# Side-chain changes in a nanobody against a winged helix-turn-helix regulator

The surface this nanobody covers takes in the end of one helix, the loop after it, a short strand and the final helix of a winged helix-turn-helix transcriptional regulator from Eubacteriales. It mixes exposed glutamates and asparagines with nonpolar patches. All structures and binding outcomes here come from computation, and none has been checked by experiment.

Target sequence: MTQKNDFYDENAELLKALSNPTRLKIICLLSENKCNVVSIETSLGIKQSNISRQLFVLKSAGIVKGEREGNEIFYEIINEKVIRLVNCLEN

Starting nanobody: QVQLVESGGGLVRTGGSLRLSCAASGSISRMGAVKWYRQAPGLQREWIATIRSRFKPTYASSVEGRFTGSRENEETVYLYLNNLEPEDTAVYYCEVFSIETFQRYWGQGTQVTVSS

Predicted structure:
Amino acid sequence: MTQKNDFYDENAELLKALSNPTRLKIICLLSENKCNVVSIETSLGIKQSNISRQLFVLKSAGIVKGEREGNEIFYEIINEKVIRLVNCLEN
Amino acid sequence: QVQLVESGGGLVRTGGSLRLSCAASGSISRMGAVKWYRQAPGLQREWIATIRSRFKPTYASSVEGRFTGSRENEETVYLYLNNLEPEDTAVYYCEVFSIETFQRYWGQGTQVTVSS
């Protein structure tokens, strides 16, 4: 059951990364479109330093990535399971 | 002014098809996720579909396999309603996330009526 153990360990880490109200708010926003930190701050009313810390956790869990577009860095969800989870939670 | 216009509703017989559109203008020139809802008389508004730019659309179980969403461009999204049943009779609404304002906007709704 080595593959099943990897499955549970990986998904438990995914769920831990999502089990925070601020990270959930960020993920729900990013599920609608990619955003830079300033736009996330404006939309959620959360300080940029906190957003940056939460984005680091989400990046480390393989949920989001940042891409440079011009002079800005935009973050987007890269894990499709997360999109399906957000849909389940919203609907 | 932000204007969302649903269109394409009408009267159709059971088994028929319609194409609904959700179009934006004004300060919404680029749409993020587009969500479709419907509301039958006396019932609560029901989510039925979400069309995203980077992921496959998602659907409520009540319409999956019969309804298909597609993005025409940054300003227009379609919802194809196939194999319609009388229970699909409702006012259909779109809700659009604006990537310019980071706010959600609702349309006025379009009536779909399915006769026996």

Residues are numbered sequentially along each chain, not by an antibody scheme. At the outset, the binder's CDR1 meets target E32 and E90, its CDR2 spans the strand and final helix, and its CDR3 reaches target L29, E32, N33 and S39. Each candidate alters the working design, the best binder so far, and is compared with it.

## G32A and S53N

With G32A in CDR1 and S53N in CDR2, predicted association with the target is on par with the starting design. Binder G32 only grazes target E32, whereas the alanine rests against target N33. Neither serine nor asparagine at binder position 53 holds a steady contact. The binder shifts, and its K35 gains a salt bridge to target E32, but with no net benefit the pair is set aside.

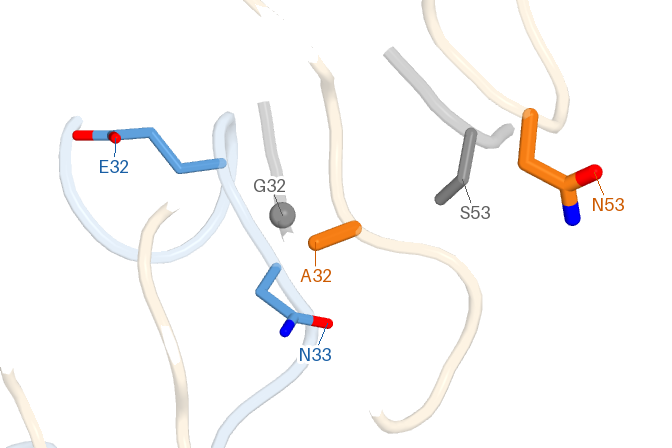
G32A and S53N near target E32 and N33, with old side chains gray, new ones orange and target residues blue. Throughout, dashed lines are the polar contacts of just the one model drawn; the discussion ignores those that don't recur across predictions.

## F55W

The binder with F55W should bind about as avidly as the working design, according to the prediction. In CDR2, F55 lies against target I77, E80 and I83. Tryptophan keeps these contacts and extends to target I78 and N79. The site appears to have room for a larger ring without rewarding it, so phenylalanine stays.

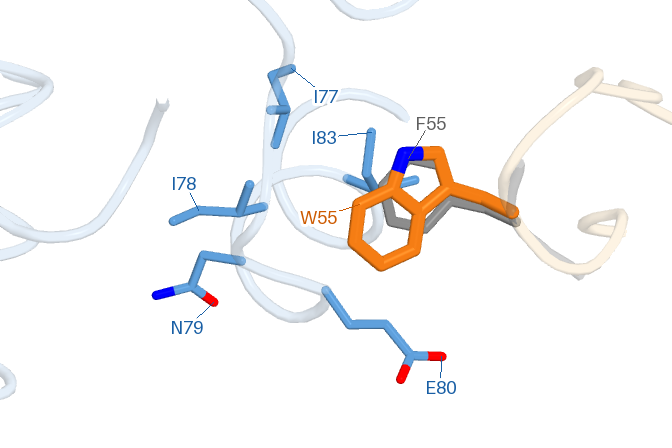
F55W with target I77, I78, N79, E80 and I83.

## F55N

The computed effect of F55N on binding is strongly unfavorable. The aromatic ring that covers target I77 and I83 gives way to a small polar amide, and the binder can no longer be placed reliably. Together with the tolerated tryptophan, this suggests that the patch needs a broad nonpolar partner.

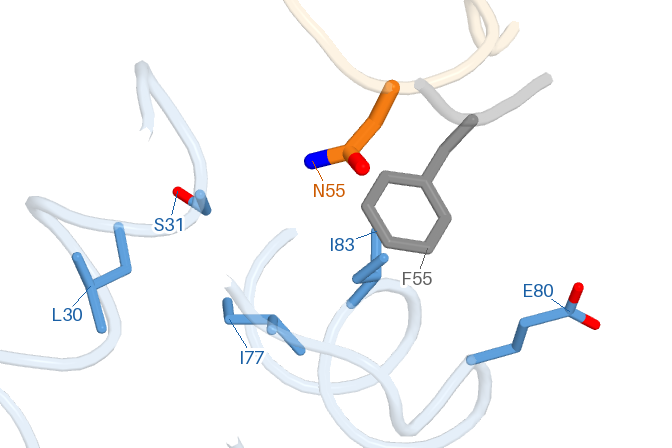
F55N with target L30, S31, I77, E80 and I83.

## S53N

Against the working design, S53N alone raises predicted affinity by a large margin. The serine has no lasting contact, while the asparagine nestles against target E32 and forms hydrogen bonds involving its own backbone and that of E32. The binder repositions: its R52 gains a salt bridge to E32, and its A33 trades a backbone-to-backbone bond for a different hydrogen bond to that glutamate.

S53N is carried forward. Since the same change brings no gain alongside G32A, the alanine probably interferes with this arrangement.

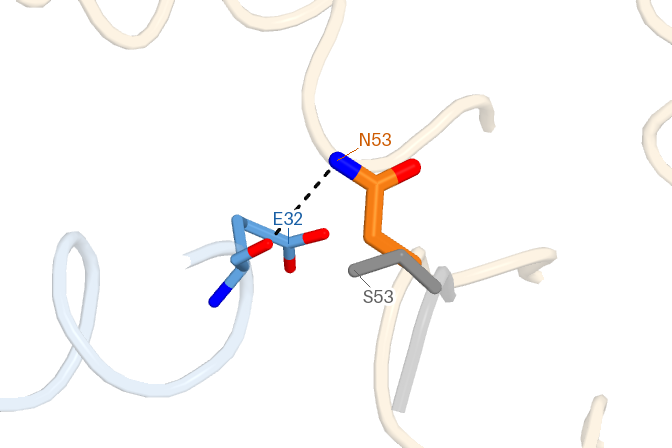
S53N at target E32, with the old binder laid onto the new pose.

## T50Q

For the binder carrying T50Q, modelled association is favored over the working design. This CDR2 threonine hardly reaches target N91. Glutamine is longer, with an amide that can both donate and accept hydrogen bonds, and it bonds to target E90 and N91. Binder K35 loses its salt bridge to E90 but gains a hydrogen bond to N91. The added polar links seem to outweigh the lost charge pair, and T50Q is kept.

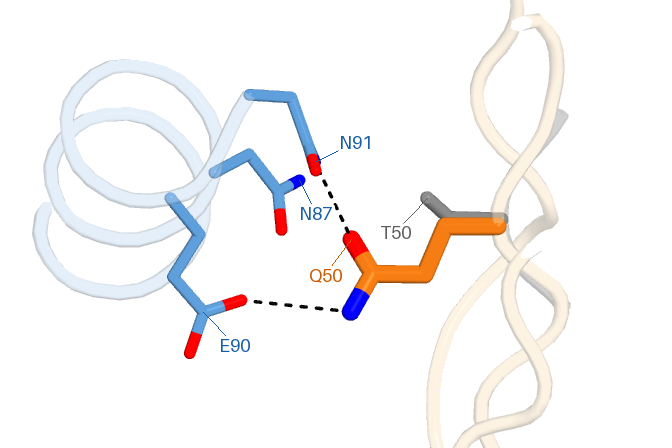
T50Q with target N87, E90 and N91.

## R54T

The binder with R54T is expected to bind far less avidly than the working design. From CDR2, R54 forms a salt bridge with target E76, hydrogen bonds to the backbone of target L30 and lies along target E32 and N33. With threonine, no dependable binding geometry emerges. A short, neutral side chain presumably cannot span these partners.

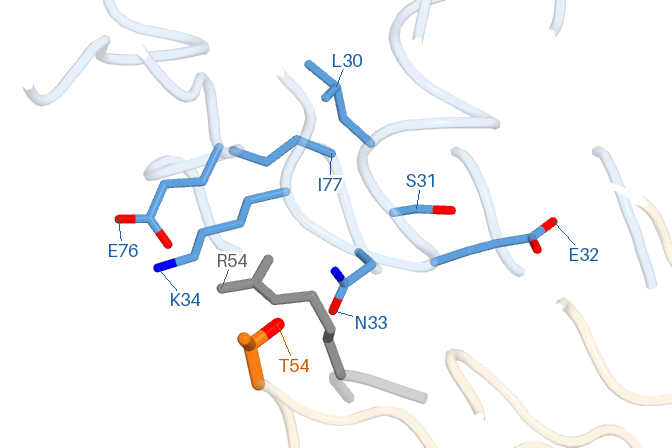
R54T with target L30, S31, E32, N33, K34, E76 and I77.

## R54K and F102Y

Together, R54K and F102Y have a strongly unfavorable predicted effect. Lysine preserves the salt bridge to target E76 but loses the arginine's other contacts. In the working design, the binder's CDR3 residue F102 sits against target K25, C28, L29 and L44. The tyrosine instead meets target C35 and S39, and the whole binder shifts. Either change could be responsible, but keeping the E76 charge pair is not enough to rescue the candidate.

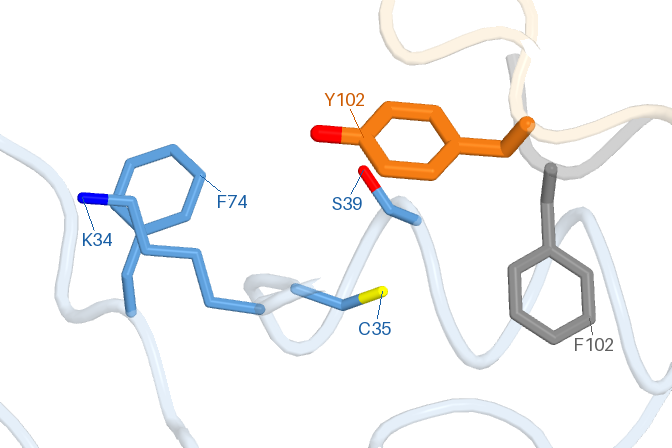
F102Y with target K34, C35, S39 and F74, the old binder laid onto the new pose.

## N53T and E100R

Relative to the working design, N53T with E100R sharply lowers predicted affinity. The first removes the asparagine bonded to target E32. The second reverses the charge of a CDR3 residue that only brushes target T42 and S43. No reliable complex is found. Losing the asparagine is a plausible cause, though the two effects cannot be separated.

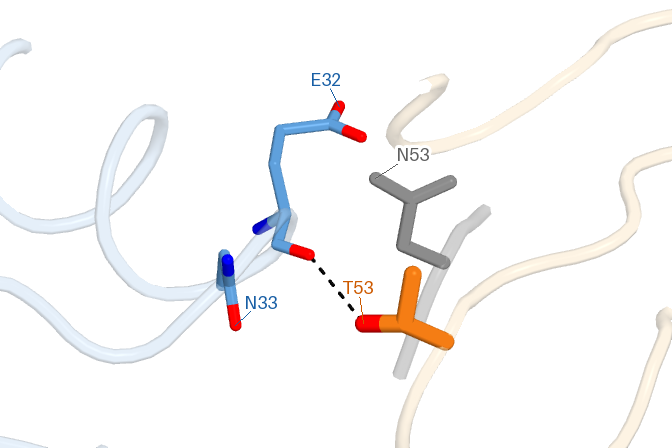
N53T with target E32 and N33.

## T58N and T101G

With T58N and T101G, association is predicted to be favored over the working design. In CDR2, T58 by now makes only slight contact with target N87. Asparagine settles against N87 and hydrogen bonds to target N91, while binder K35 gains a bond to the backbone of target E90. In CDR3, position 101 skims target S43 both before and after.

The new contacts point to N58, but glycine could also help by freeing the loop's backbone. Neither is tested alone, and both are carried forward.

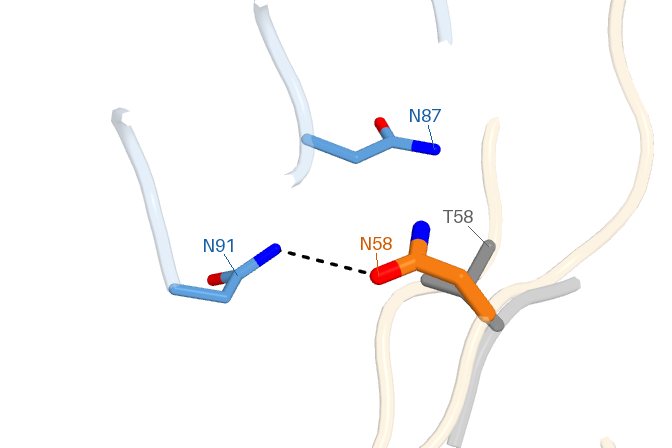
T58N with target N87 and N91.

## F102E

In the model, the binder with F102E binds much less avidly than the working design. Glutamate forms a salt bridge with target K25 but gives up the ring's contacts with target C28, L29 and L44. Binder F97 also loses C28 and L29, which binder I99 picks up. An exposed charge pair is apparently poor compensation for disturbing this nonpolar cluster.

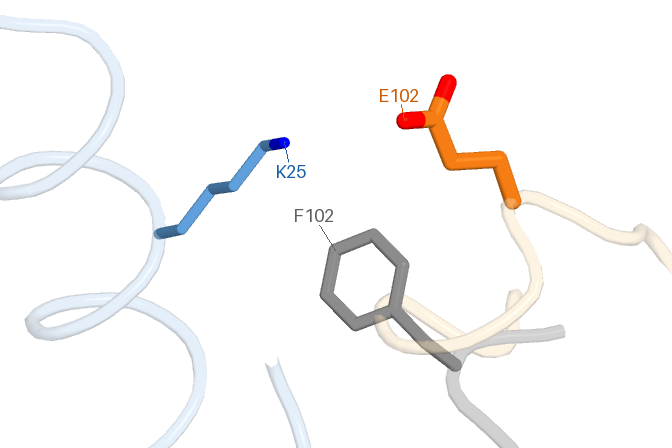
F102E at target K25, with the old binder laid onto the new pose.

## R52H and F97T

The combination of R52H and F97T is computed to be very unfavorable for binding. In CDR2, R52 forms salt bridges to both target E32 and E90 and a hydrogen bond to target N87. In CDR3, F97 covers target C28, L29 and E32. Histidine is shorter than arginine and mostly uncharged, and threonine offers little of a ring's surface. The candidate finds no convincing placement, and either loss might account for that.

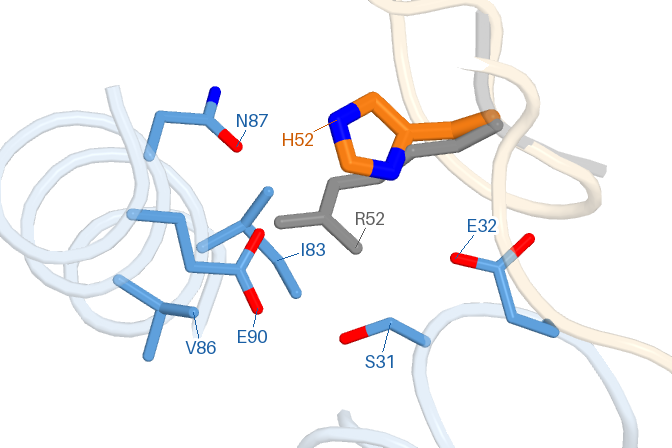
R52H with target S31, E32, I83, V86, N87 and E90, the variant laid onto the earlier design's pose.

## A33F and I99Y

Taking the working design as the baseline, A33F with I99Y greatly lowers expected affinity. In CDR1, A33 bonds to target E32 through its backbone. In CDR3, I99 leans on the same glutamate and makes a backbone hydrogen bond to target S43. With two aromatic rings added, the model cannot settle on a complex. Crowding around E32 is possible, but neither change can be singled out.

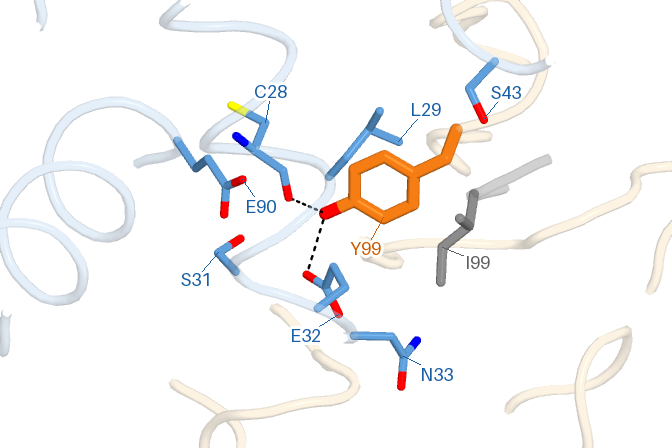
I99Y with target C28, L29, S31, E32, N33, S43 and E90.

## R30K and R52N

For the binder carrying R30K and R52N, predicted association is strongly disfavored relative to the working design. Position 30 in CDR1 stays at the fringe of target N33 with either side chain. Asparagine at binder position 52 loses both salt bridges and only skirts target E32 and N87. Binder Q50 also loses its bond to target E90, although binder K35 regains a salt bridge there. The contacts implicate the loss of R52, without ruling out a contribution from R30K.

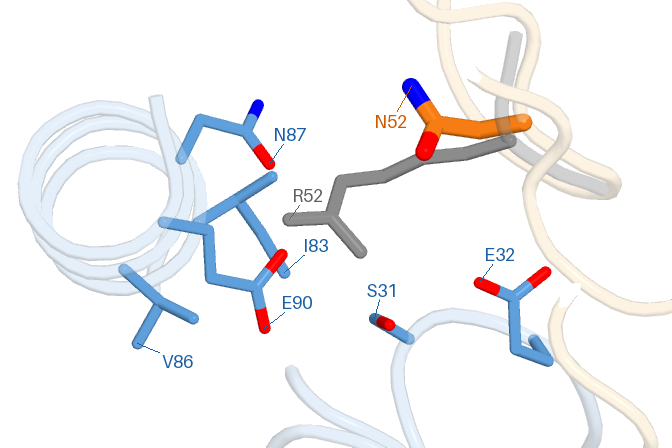
R52N with target S31, E32, I83, V86, N87 and E90.

## F97D

The binder with F97D is predicted to bind far less avidly than the working design. Aspartate keeps none of the ring's contacts with target C28, L29 and E32, and binder A33 and N53 each lose a hydrogen bond to E32. A short, negative side chain likely suits neither the nonpolar patch nor the glutamate beside it. As a single change, this supports a role for F97 that the earlier pairing of F97T with R52H left open.

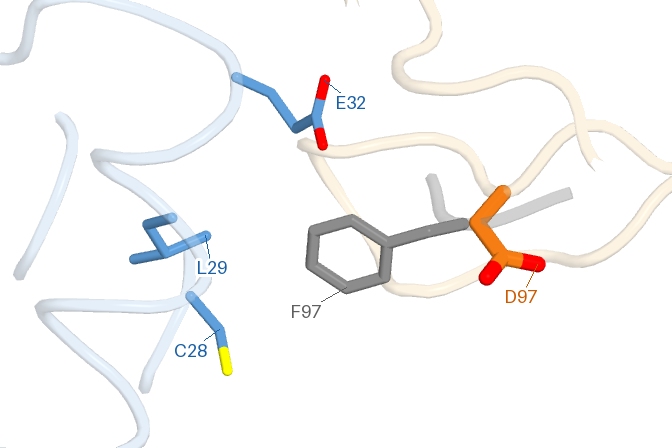
F97D with target C28, L29 and E32.

## R54Y

The modelled effect of R54Y is strongly unfavorable. Tyrosine still lies against target E32 and N33, and it removes a positive charge from the vicinity of target K34, but the salt bridge to target E76 is gone. Bulk alone seems insufficient. Read alongside threonine and the less clear-cut lysine case, this suggests that the site favors arginine's combination of charge, reach and contact surface.

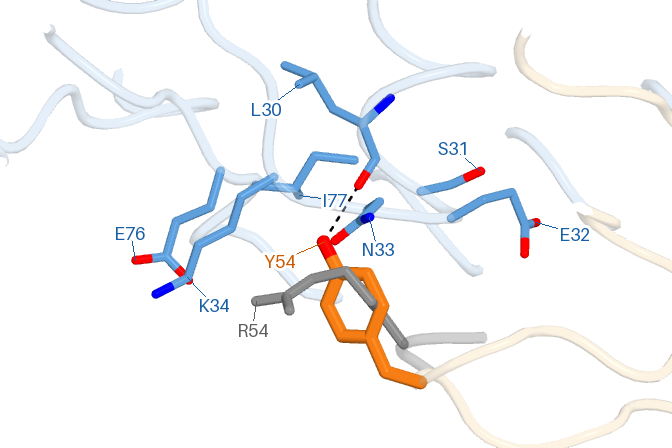
R54Y with target L30, S31, E32, N33, K34, E76 and I77.

## N58Q

Compared with the working design, N58Q lowers predicted affinity. Glutamine keeps the asparagine's contacts with target N87 and N91 and even adds a hydrogen bond to N87. Binder K35, however, loses its bond to the backbone of target E90. The extra methylene may unsettle the neighboring network, so a local gain need not improve the whole interface.

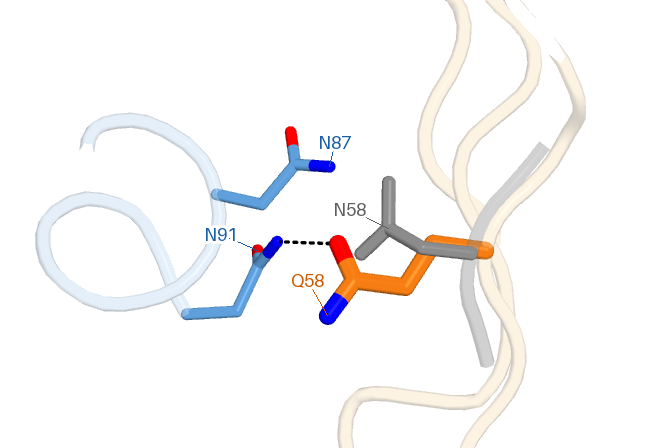
N58Q with target N87 and N91.

## A33H

With A33H, computed association is about level with the working design. Histidine retains the alanine's backbone hydrogen bond to target E32, adds another bond to it and rests against it. The contacts do not explain why this brings no gain, and alanine stays. The position can evidently hold a ring, so size alone is a doubtful explanation for the earlier result with A33F and I99Y.

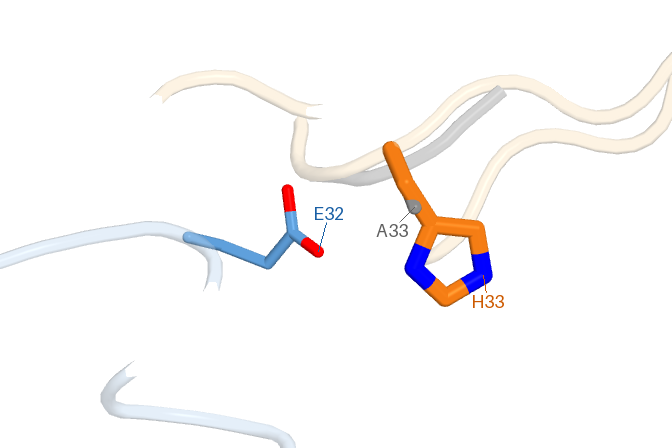
A33H at target E32.

## G32S and N53K

The binder with G32S and N53K is expected to bind much less avidly than the working design. Serine, like glycine, makes only glancing contact with target E32. Lysine keeps its own backbone bond to E32 and adds a bond to target N33, but it lacks the asparagine's bond to the E32 backbone and forms no salt bridge. Binder A33 and R52 also lose contacts with E32. Either change could be disruptive, especially as G32A already appeared to interfere here.

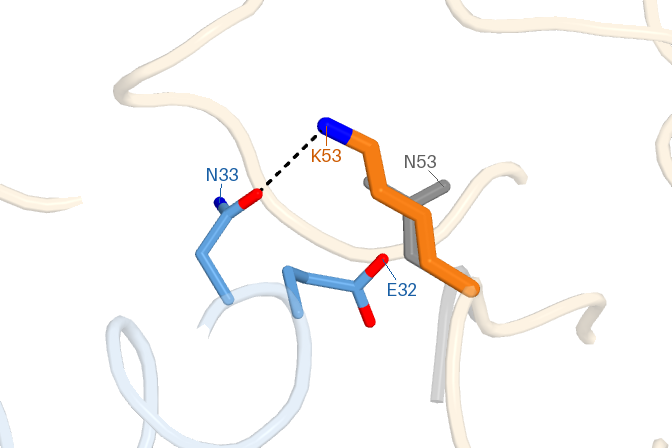
N53K with target E32 and N33.

## The resulting design

The best design overall carries T50Q, S53N, T58N and T101G. It is predicted to bind far better than the starting nanobody, and its interface is modelled with confidence.

Final nanobody: QVQLVESGGGLVRTGGSLRLSCAASGSISRMGAVKWYRQAPGLQREWIAQIRNRFKPNYASSVEGRFTGSRENEETVYLYLNNLEPEDTAVYYCEVFSIEGFQRYWGQGTQVTVSS

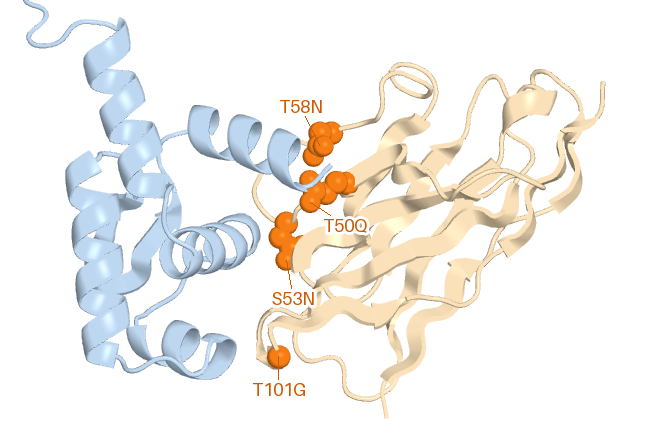
The whole final complex, with the target pale blue, the binder pale orange and side chains that differ from the start as orange spheres.

## What the predictions favor for this target

The predictions favor a binder that surrounds target E32. Binder N53 and the backbone of A33 supply hydrogen bonds, while R52 bridges E32 to target E90. A second arginine, binder R54, reaches target E76. At the target's C-terminal end, they favor amides of suitable length: glutamine at binder position 50 and asparagine rather than glutamine at 58, with binder K35 and framework W47 joining them around target N91.

The nonpolar patches call for aromatic side chains. Binder F97 and F102 cover the area around target C28 and L29, and phenylalanine or tryptophan at binder position 55 covers target I77 and I83.

The changes to avoid are small polar or acidic residues in place of those rings, and replacements for either arginine. Glycine at binder position 32 and asparagine at 53 are best kept together, although the evidence for the glycine and for R52 comes from paired changes. Extra contacts, as with F55W, A33H and N58Q, do not by themselves improve predicted binding.